# A nanobody against a tRNA methyltransferase from Parageobacillus caldoxylosilyticus

A tyrosine at the very end of a helix marks this site, with its ring beside the first two binding loops of a nanobody. It belongs to a tRNA methyltransferase from Parageobacillus caldoxylosilyticus, of which the sequence here may be a single domain. All structures and binding outcomes below are computed from models, and none is measured.

Target: MNFYQQLVQQKLKTITPEELVSYSHDYNIPLTVEQAKKILHIARTNKINVFDPQERKKWVKELAKITSPQVAKKANELFLKFVNKK

Starting nanobody: QVQLQESGGGLVQPGGSLRLSCAASGSFFRPILMGWYRQTPGNQRELVATILLRTFTAYADSLKGRFTISRENAENTVYLQMNSLKPEDTAIYYCKYIVLLRNGNVDTYWGQGTQVTVSS

The two are predicted to dock like this:
């Protein structure tokens, strides 16, 4: 069961680009407001489930196009380290 | 390297309230998840409440409305306000942190547990 998936999906509907930038900077992931706008647009349009490995793989590619391969790799690695903890 | 200290447990009458605290100390960069679990004899630990990324709270469905998770502005202490306590809330309550360490690793830490007993 994906305990956090529904919570994240509900918050995704209302989060602003500025809030996303604030979260990313808290964890040393660089992001501009313009990049955050593009990320949120795509995430809301496609209703991406990052907890599904196949959807996450496609999302990481899109994130790399919007930001960079290095930023996308860092974000994905942090996410995977988190979800692999009990 | 990270140590968790729970406090605030004890004996309380039904209908009463308790506030649990969990302070984290040691060397880490930032909490990712802070939360509370509880365990009764013969059962697995069950989720009570969590805060993910400073703002995303989640609660076990059966506890909604009676318990509130919160944190200090300094982000090193998490609280559980428990109101309208019932005998079935009797358990050992554990805090859990998942933290980002300064070296970039992510690790899980548990407190030692604090006993909450709700009895007339």
């Amino acid at each position: 069961m994906n305990f956090y998936q529904q919570l994240v999906q509900q918050k995704l509907k209302t989060i602003t680009p500025e809030e996303l930038v604030s979260y990313s900077h808290d964890y040393n992931i660089p992001l501009t407001v313009e990049q955050a706008k593009k990320i949120l647009h795509i995430a809301r349009t496609n209703k991406i489930n990052v907890f599904d490995p196949q959807e996450r793989k496609k999302w990481v590619k899109e994130l790399a196009k919007i930001t960079s391969p290095q930023v996308a790799k860092k974000a994905n690695e942090l996410f995977l380290k988190f979800v692999n903890k009990k | 390297q990270v140590q968790l200290q729970e406090s605030g447990g004890g004996l309380v009458q039904p209908g009463g309230s308790l506030r649990l605290s969990c302070a984290a100390s040691g060397s880490f960069f930032r909490p990712i998840l802070m939360g509370w679990y509880r365990q009764t004899p013969g059962n697995q630990r069950e989720l009570v409440a969590t805060i993910l990324l400073r703002t995303f709270t989640a609660y076990a469905d059966s506890l909604k409305g009676r318990f509130t998770i919160s944190r200090e502005n300094a982000e090193n202490t998490v609280y559980l306000q428990m109101n309208s306590l019932k005998p079935e809330d009797t358990a050992i309550y554990y805090c859990k942190y998942i933290v980002l360490l300064r070296n970039g690793n992510v690790d899980t830490y548990w407190g030692q547990g604090t006993q909450v007993t709700v009895s007339s």

Numbering runs sequentially along each chain, without an antibody scheme. Every residue mentioned from 2 to 28 or from 78 to 86 is the target's, and all others are the binder's.

That tyrosine is Tyr27, and it hydrogen-bonds to the backbone of the binder's Pro31 in CDR1. CDR2 reaches the target's Phe3, Leu7, Tyr23 and Asp26, while CDR3 lies along Lys81, Phe82 and Lys85. Each step edits the baseline, meaning the best design so far.

Step 1. Here is what Arg30 to Ala, Phe56 to Ile, Asn105 to Asp and Asp107 to Glu do together: they raise predicted affinity. In CDR1, Ala30 loses arginine's hydrogen bond to the backbone of the target's Asp26 but still touches Asp26 and Tyr27. In CDR2, Ile56 trades Tyr23 for Val8 and keeps Leu7 and Lys11, a greasy patch that plausibly suits a branched side chain. In CDR3, Glu107 preserves the salt bridge to Lys85, and Asp105 remains marginal. The binder also gains hydrogen bonds from Thr50 to Tyr4 and from the Leu53 backbone to Tyr23. No edit can claim the credit alone, and all four enter the baseline.

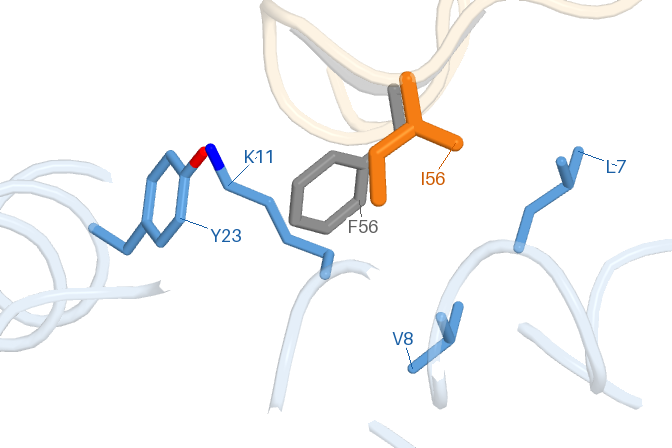
Phe56 to Ile near Leu7, Val8, Lys11 and Tyr23, with the old side chain gray, the new one orange and target residues blue. Dashes in these pictures mark polar contacts in a single prediction; some don't hold up in repeat predictions, and the text doesn't count them.

Step 2. With Leu53 to Phe, Ile98 to Tyr, Leu100 to Phe and Val106 to Gln, the prediction is far worse binding than the baseline. The model finds no reliable placement, so only the old contacts can guide us. Leu53 rests against the target's Tyr27, Ile98 against Phe82 and Lys85, Leu100 against Tyr27 and Leu78, and Val106 against Lys81 and Lys85. Enlarging them all may overcrowd the interface. The baseline stays.

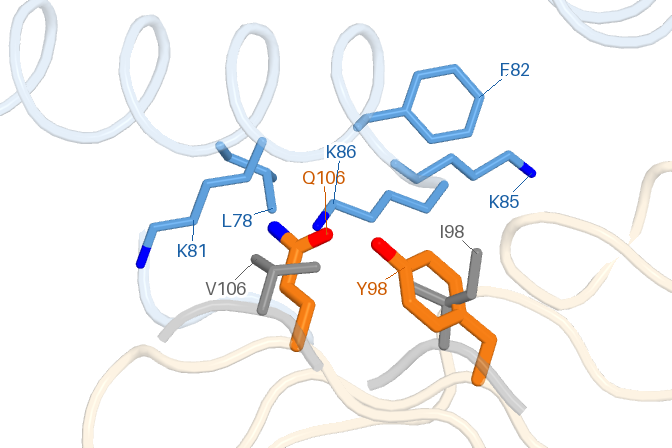
Val106 to Gln and Ile98 to Tyr, with the target's Leu78, Lys81, Phe82, Lys85 and Lys86.

Step 3. For the variant with Phe29 to Val, Thr57 to Phe, Val106 to Asp and Glu107 to Trp, predicted affinity is much lower. No dependable complex emerges. Tryptophan cannot replace Glu107's salt bridge to the target's Lys85. Aspartate may look attractive beside Lys81 and Lys85, but lysine also has a long hydrocarbon stem, which is probably what Val106 uses. The shares of Val29 near Asn28 and Phe57 near Leu7 are unknown. All four are dropped.

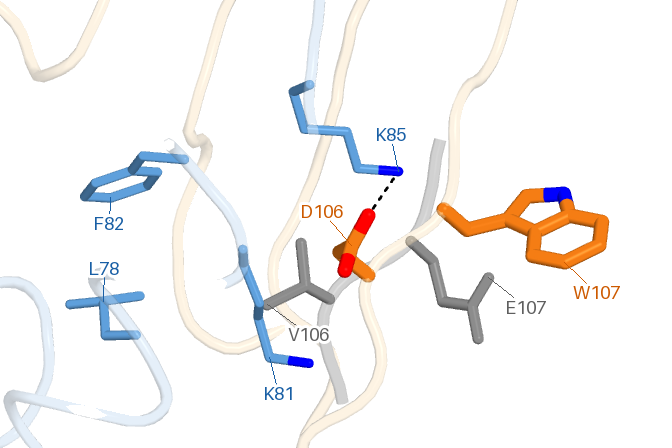
Val106 to Asp and Glu107 to Trp, with the target's Leu78, Lys81, Phe82 and Lys85.

Step 4. Should Ile32 to Thr and Leu100 to Phe be made, recognition of the target is expected to deteriorate sharply. The binder's position becomes uncertain. In the baseline, Ile32 spans the target's Tyr27 and Phe82, and Leu100 spans Tyr27 and Leu78. Threonine brings a hydroxyl into this hydrophobic cluster and phenylalanine brings bulk, so either could disturb it. Neither is kept.

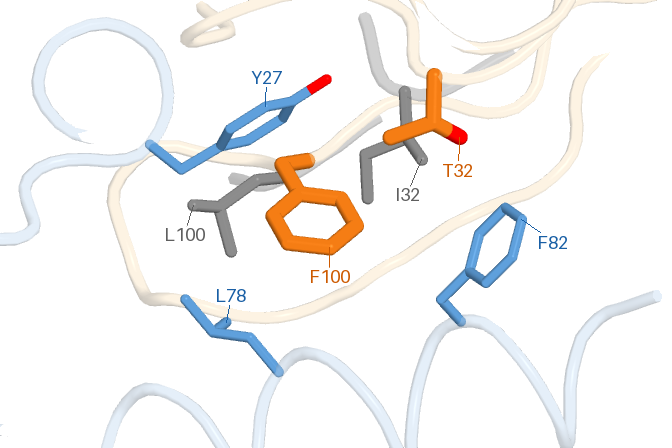
Leu100 to Phe and Ile32 to Thr, with the target's Tyr27, Leu78 and Phe82.

Step 5. Ile56 to Gln and Thr108 to Tyr together lower predicted affinity greatly. Gln56 retains the target's Leu7 but lets go of Val8 and Lys11, and the bond from Thr50 to Tyr4 disappears. Tyr108 lies against Lys85, which threonine only grazes. A polar amide on a greasy patch is the likelier culprit, though neither edit is tested alone. The baseline stands.

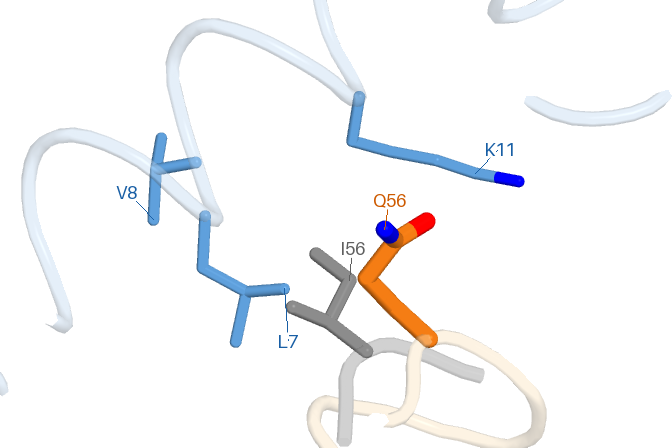
Ile56 to Gln, with the target's Leu7, Val8 and Lys11.

Step 6. According to the prediction, the variant with Ala30 to Met, Leu53 to Arg, Thr55 to Tyr and Thr108 to Ser binds far worse. It has no trustworthy placement. Arginine puts a charge where Leu53 meets the target's Tyr27, and tyrosine is probably too long to reproduce Thr55's hydrogen bond to Tyr23. The effects of Met30 and Ser108 cannot be separated from these. Nothing carries forward.

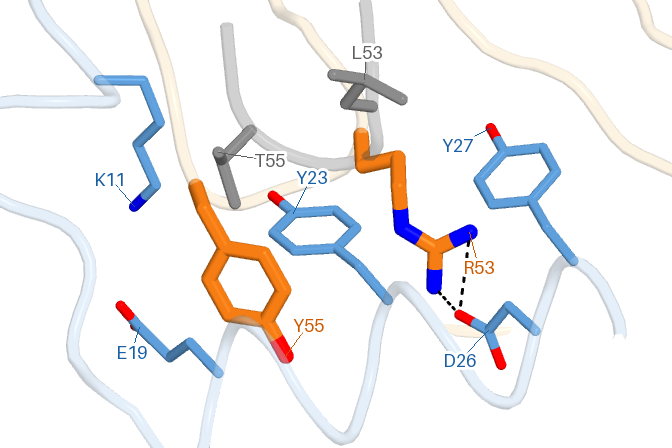
Leu53 to Arg and Thr55 to Tyr, with the target's Lys11, Glu19, Tyr23, Asp26 and Tyr27.

Step 7. For Leu53 to Ile with Thr55 to Ser, computed affinity is similar to the baseline's. Ile53 still meets the target's Tyr27, while Ser55 only brushes Lys11 and Tyr23. Both positions lose their hydrogen bonds to Tyr23, which suggests those bonds are dispensable when the side chains stay similar in size and character. Phe29 gains contact with Tyr27 and may compensate. The baseline is retained.

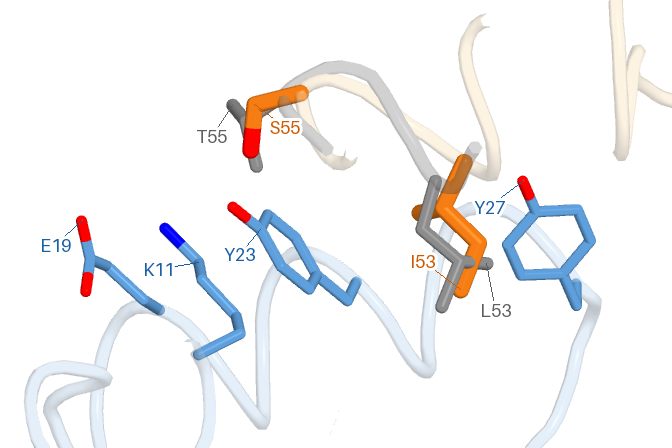
Leu53 to Ile and Thr55 to Ser, with the target's Lys11, Glu19, Tyr23 and Tyr27.

Step 8. If Phe29 to Leu, Ala30 to His, Arg54 to Leu and Asp105 to Glu are made, predicted recognition deteriorates. Arg54 in CDR2 hydrogen-bonds to the target's Ser22 and forms a salt bridge with Asp26, whereas Leu54 holds no lasting contact. The neighboring bonds to Tyr23 vanish too. Leu29 loosens from Asn28, while His30 and Glu105 behave much like their predecessors. Losing arginine is a plausible main cause, and the set is discarded.

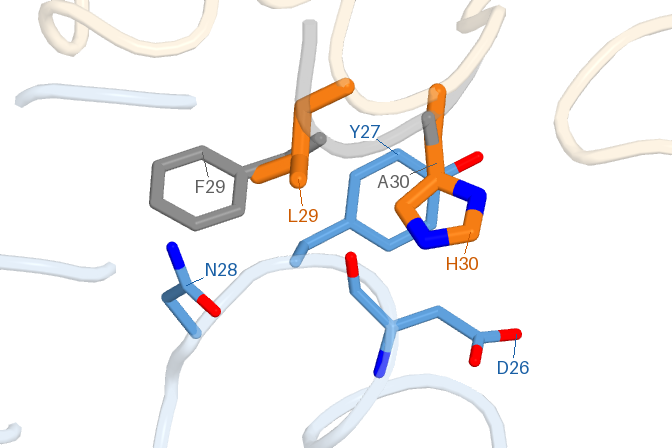
Ala30 to His and Phe29 to Leu, with the target's Asp26, Tyr27 and Asn28.

Step 9. Here is the effect of Phe29 to Asp and Ile98 to Glu: predicted affinity falls steeply. The model cannot settle on a complex. Both edits replace hydrophobic contacts with acids, at the target's Asn28 and at Phe82 and Lys85 respectively. Stripping water from a carboxylate beside a phenyl ring is costly, and a nearby lysine may not repay that cost. The baseline remains.

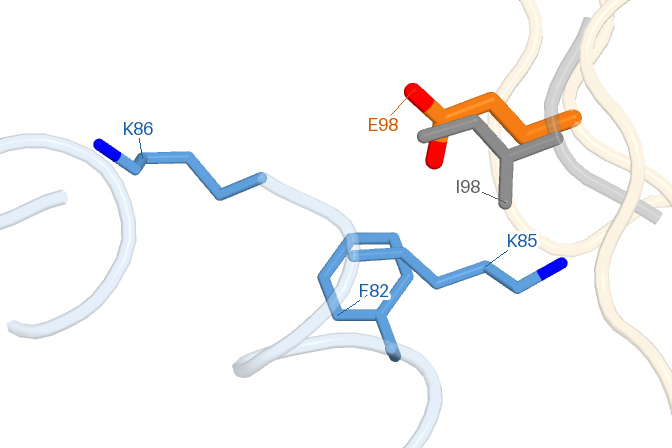
Ile98 to Glu, with the target's Phe82, Lys85 and Lys86.

Step 10. The variant with Thr50 to Asp, Leu53 to Tyr, Asp105 to Phe and Thr108 to Asn is predicted to bind much worse. Asp50 swaps the hydrogen bond to the target's Tyr4 for a salt bridge with Lys86, and Asn108 bonds to the Lys85 backbone. Tyr53 keeps Tyr27, but Phe105 finds no stable partner. Positions 53 and 55 lose their bonds to Tyr23, and framework Leu47 leaves Phe3. The new polar links apparently fail to offset the disruption, and none is kept.

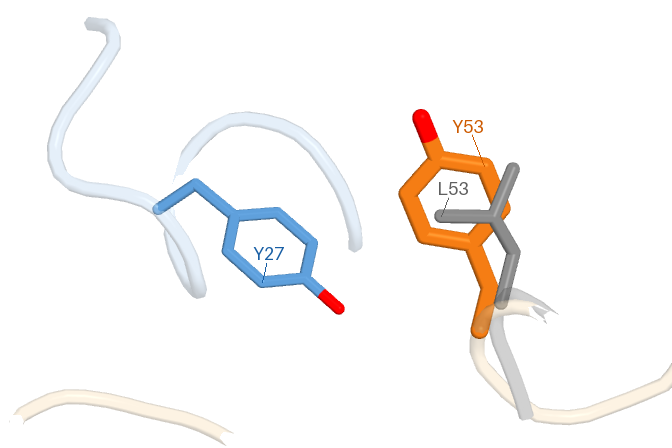
Leu53 to Tyr, with the target's Tyr27.

Step 11. For Thr55 to Asp alone, predicted affinity is higher. Aspartate keeps the hydrogen bond to the target's Tyr23 and now also presses against that residue. Phe29 gains Tyr27 and Ala58 gains Leu7, though several contacts elsewhere fade, including Thr50's bond to Tyr4. Asp55 sits near the like-charged Glu19, so the closer fit to Tyr23 may outweigh some repulsion. It joins the baseline.

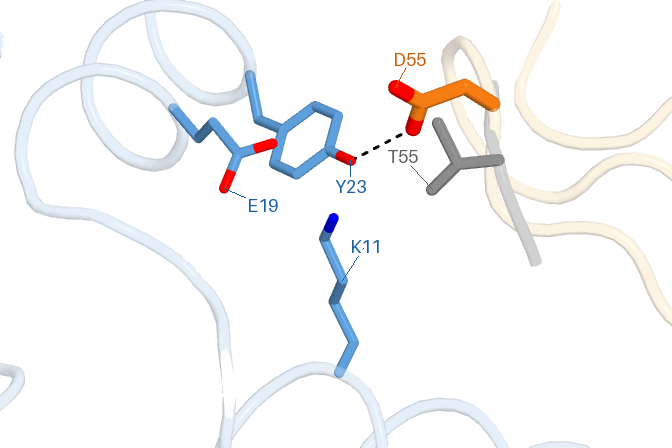
Thr55 to Asp, with the target's Lys11, Glu19 and Tyr23.

Step 12. Should Leu53 to Asn and Arg54 to His be made, modelled recognition declines sharply. No credible arrangement is found. In this baseline, Leu53 lies against the target's Tyr23 and Tyr27, while Arg54 bonds to Ser22 and pairs with Asp26. Asparagine offers less hydrophobic surface, and histidine is shorter than arginine and usually neutral, so both roles are probably compromised. The baseline holds.

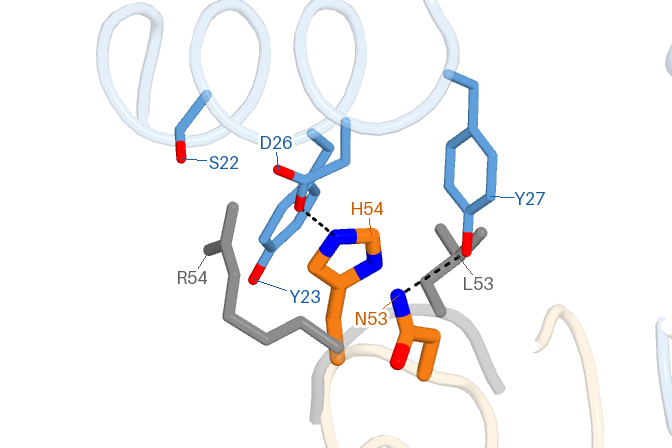
Arg54 to His and Leu53 to Asn, with the target's Ser22, Tyr23, Asp26 and Tyr27.

Step 13. Here is what Arg54 to Tyr does by itself: it greatly lowers predicted affinity. The binder adopts a different pose, in which Tyr54 hydrogen-bonds to the target's Asn2 and touches Phe82 and Lys85, leaving Ser22 and Asp26 behind. Because the edit is isolated, it is the clearest evidence that arginine helps fix the binder's orientation. Arg54 stays.

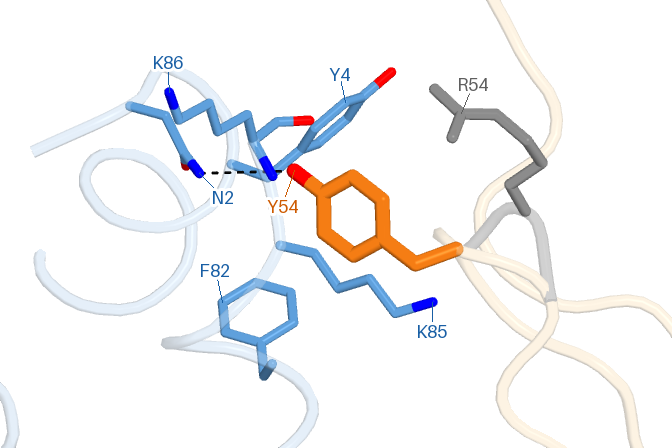
Arg54 to Tyr, with the baseline binder overlaid on the variant and the target's Asn2, Tyr4, Phe82, Lys85 and Lys86 drawn.

Step 14. According to the prediction, Ala30 to His with Val106 to Asp binds far worse than the baseline. The placement is unreliable. Histidine at 30 fits beside the target's Tyr27 in step 8, so suspicion falls more on Asp106. As in step 3, it removes valine's hydrophobic contact with Lys81 and Lys85. Both edits are dropped.

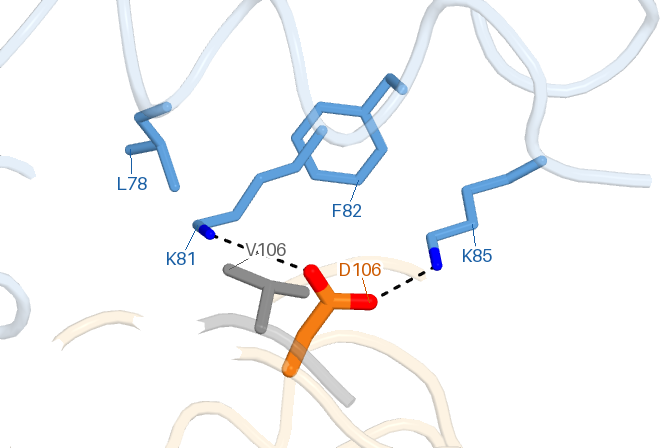
Val106 to Asp, with the target's Leu78, Lys81, Phe82 and Lys85.

Step 15. For Ala58 to Val in CDR2, computed affinity is lower. Valine keeps the target's Phe3 and Leu7 and adds Tyr4. Thr50 regains its bond to Tyr4, and Asp55 forms a salt bridge with Lys11. These gains do not explain the decline, although a branched side chain might strain a tight spot. The baseline keeps alanine.

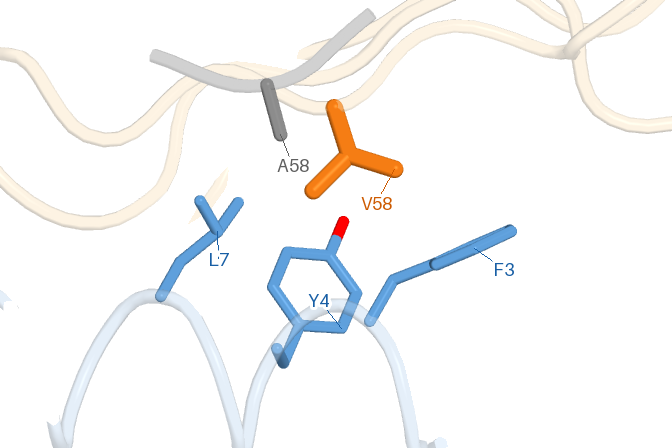
Ala58 to Val, with the target's Phe3, Tyr4 and Leu7.

Step 16. With Ala30 to Leu, Arg54 to Lys, Ala58 to Val and Lys96 to Gln, recognition is expected to deteriorate severely. The model gives no convincing complex. Lysine preserves the charge at 54 but lacks arginine's broad hydrogen-bonding head for the target's Ser22 and Asp26. Still, Val58 is already unfavorable, Leu30 adds bulk by Tyr27, and Gln96 alters a link to the Lys86 backbone, so lysine cannot be singled out. The baseline is unchanged.

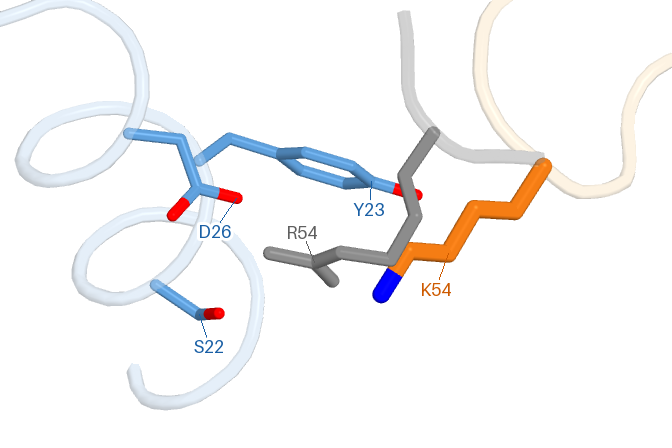
Arg54 to Lys, with the target's Ser22, Tyr23 and Asp26.

Step 17. Ala58 to Gly and Ile98 to Val together raise predicted affinity. Gly58 only skims the target's Phe3 and Leu7, and Val98 keeps Lys85 while releasing Phe82. Thr50 now reaches Phe3, and Thr108 bonds to the Lys85 backbone, as hydrogen bonds from Lys96 and Val106 disappear. Smaller side chains may let the surfaces settle together, consistent with step 15, though neither edit is isolated. Both are carried forward.

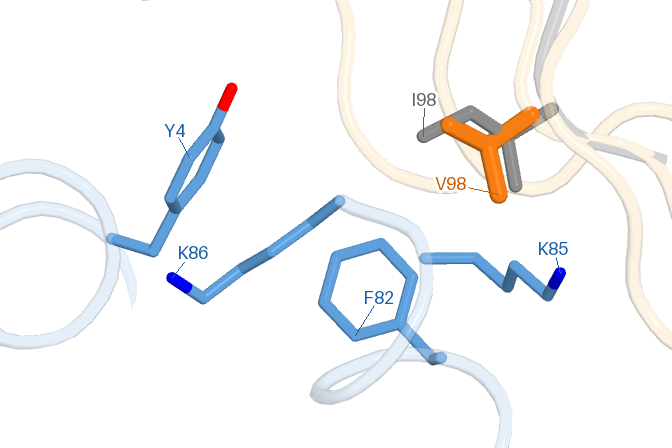
Ile98 to Val, with the target's Tyr4, Phe82, Lys85 and Lys86.

The step 17 design is the best overall, with a confidently modelled interface and far better predicted binding than the start. It carries Ala30, Asp55, Ile56, Gly58, Val98, Asp105 and Glu107.

Final nanobody: QVQLQESGGGLVQPGGSLRLSCAASGSFFAPILMGWYRQTPGNQRELVATILLRDITGYADSLKGRFTISRENAENTVYLQMNSLKPEDTAIYYCKYVVLLRNGDVETYWGQGTQVTVSS

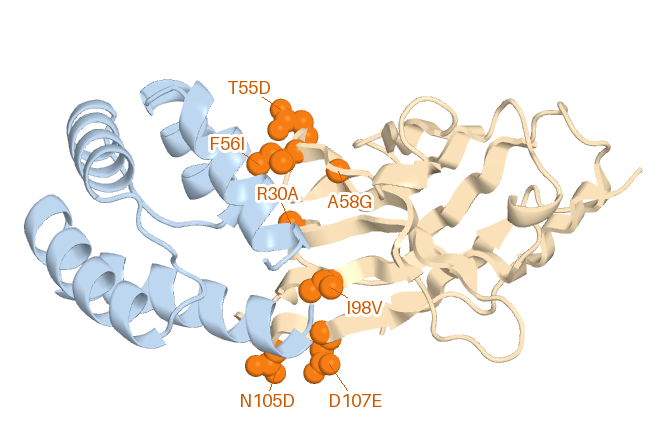
The final complex, with the target pale blue, the binder pale orange and side chains that differ from the start as orange spheres.

What does this target want? The predictions favor arginine at binder position 54, facing the target's Ser22 and Asp26, and aspartate at 55 against Tyr23. Around Tyr27, Leu78 and Phe82, they favor hydrophobic side chains: Phe29, Ile32, Leu33, Leu52, Leu100, and leucine or isoleucine at 53. Ile56 suits the surface by Lys11, while a small residue at 58 seems to leave room for Phe3 and Leu7. Along Lys81 and Lys85, they favor compact hydrophobic residues at 98 and 106, with an acid at 107 for the charge.

The predictions argue against replacing Arg54 or enlarging position 58. More tentatively, since these edits come in groups, they disfavor aromatic rings at 53, 98 and 100, and polar or charged side chains at 32, 53, 56, 98 and 106.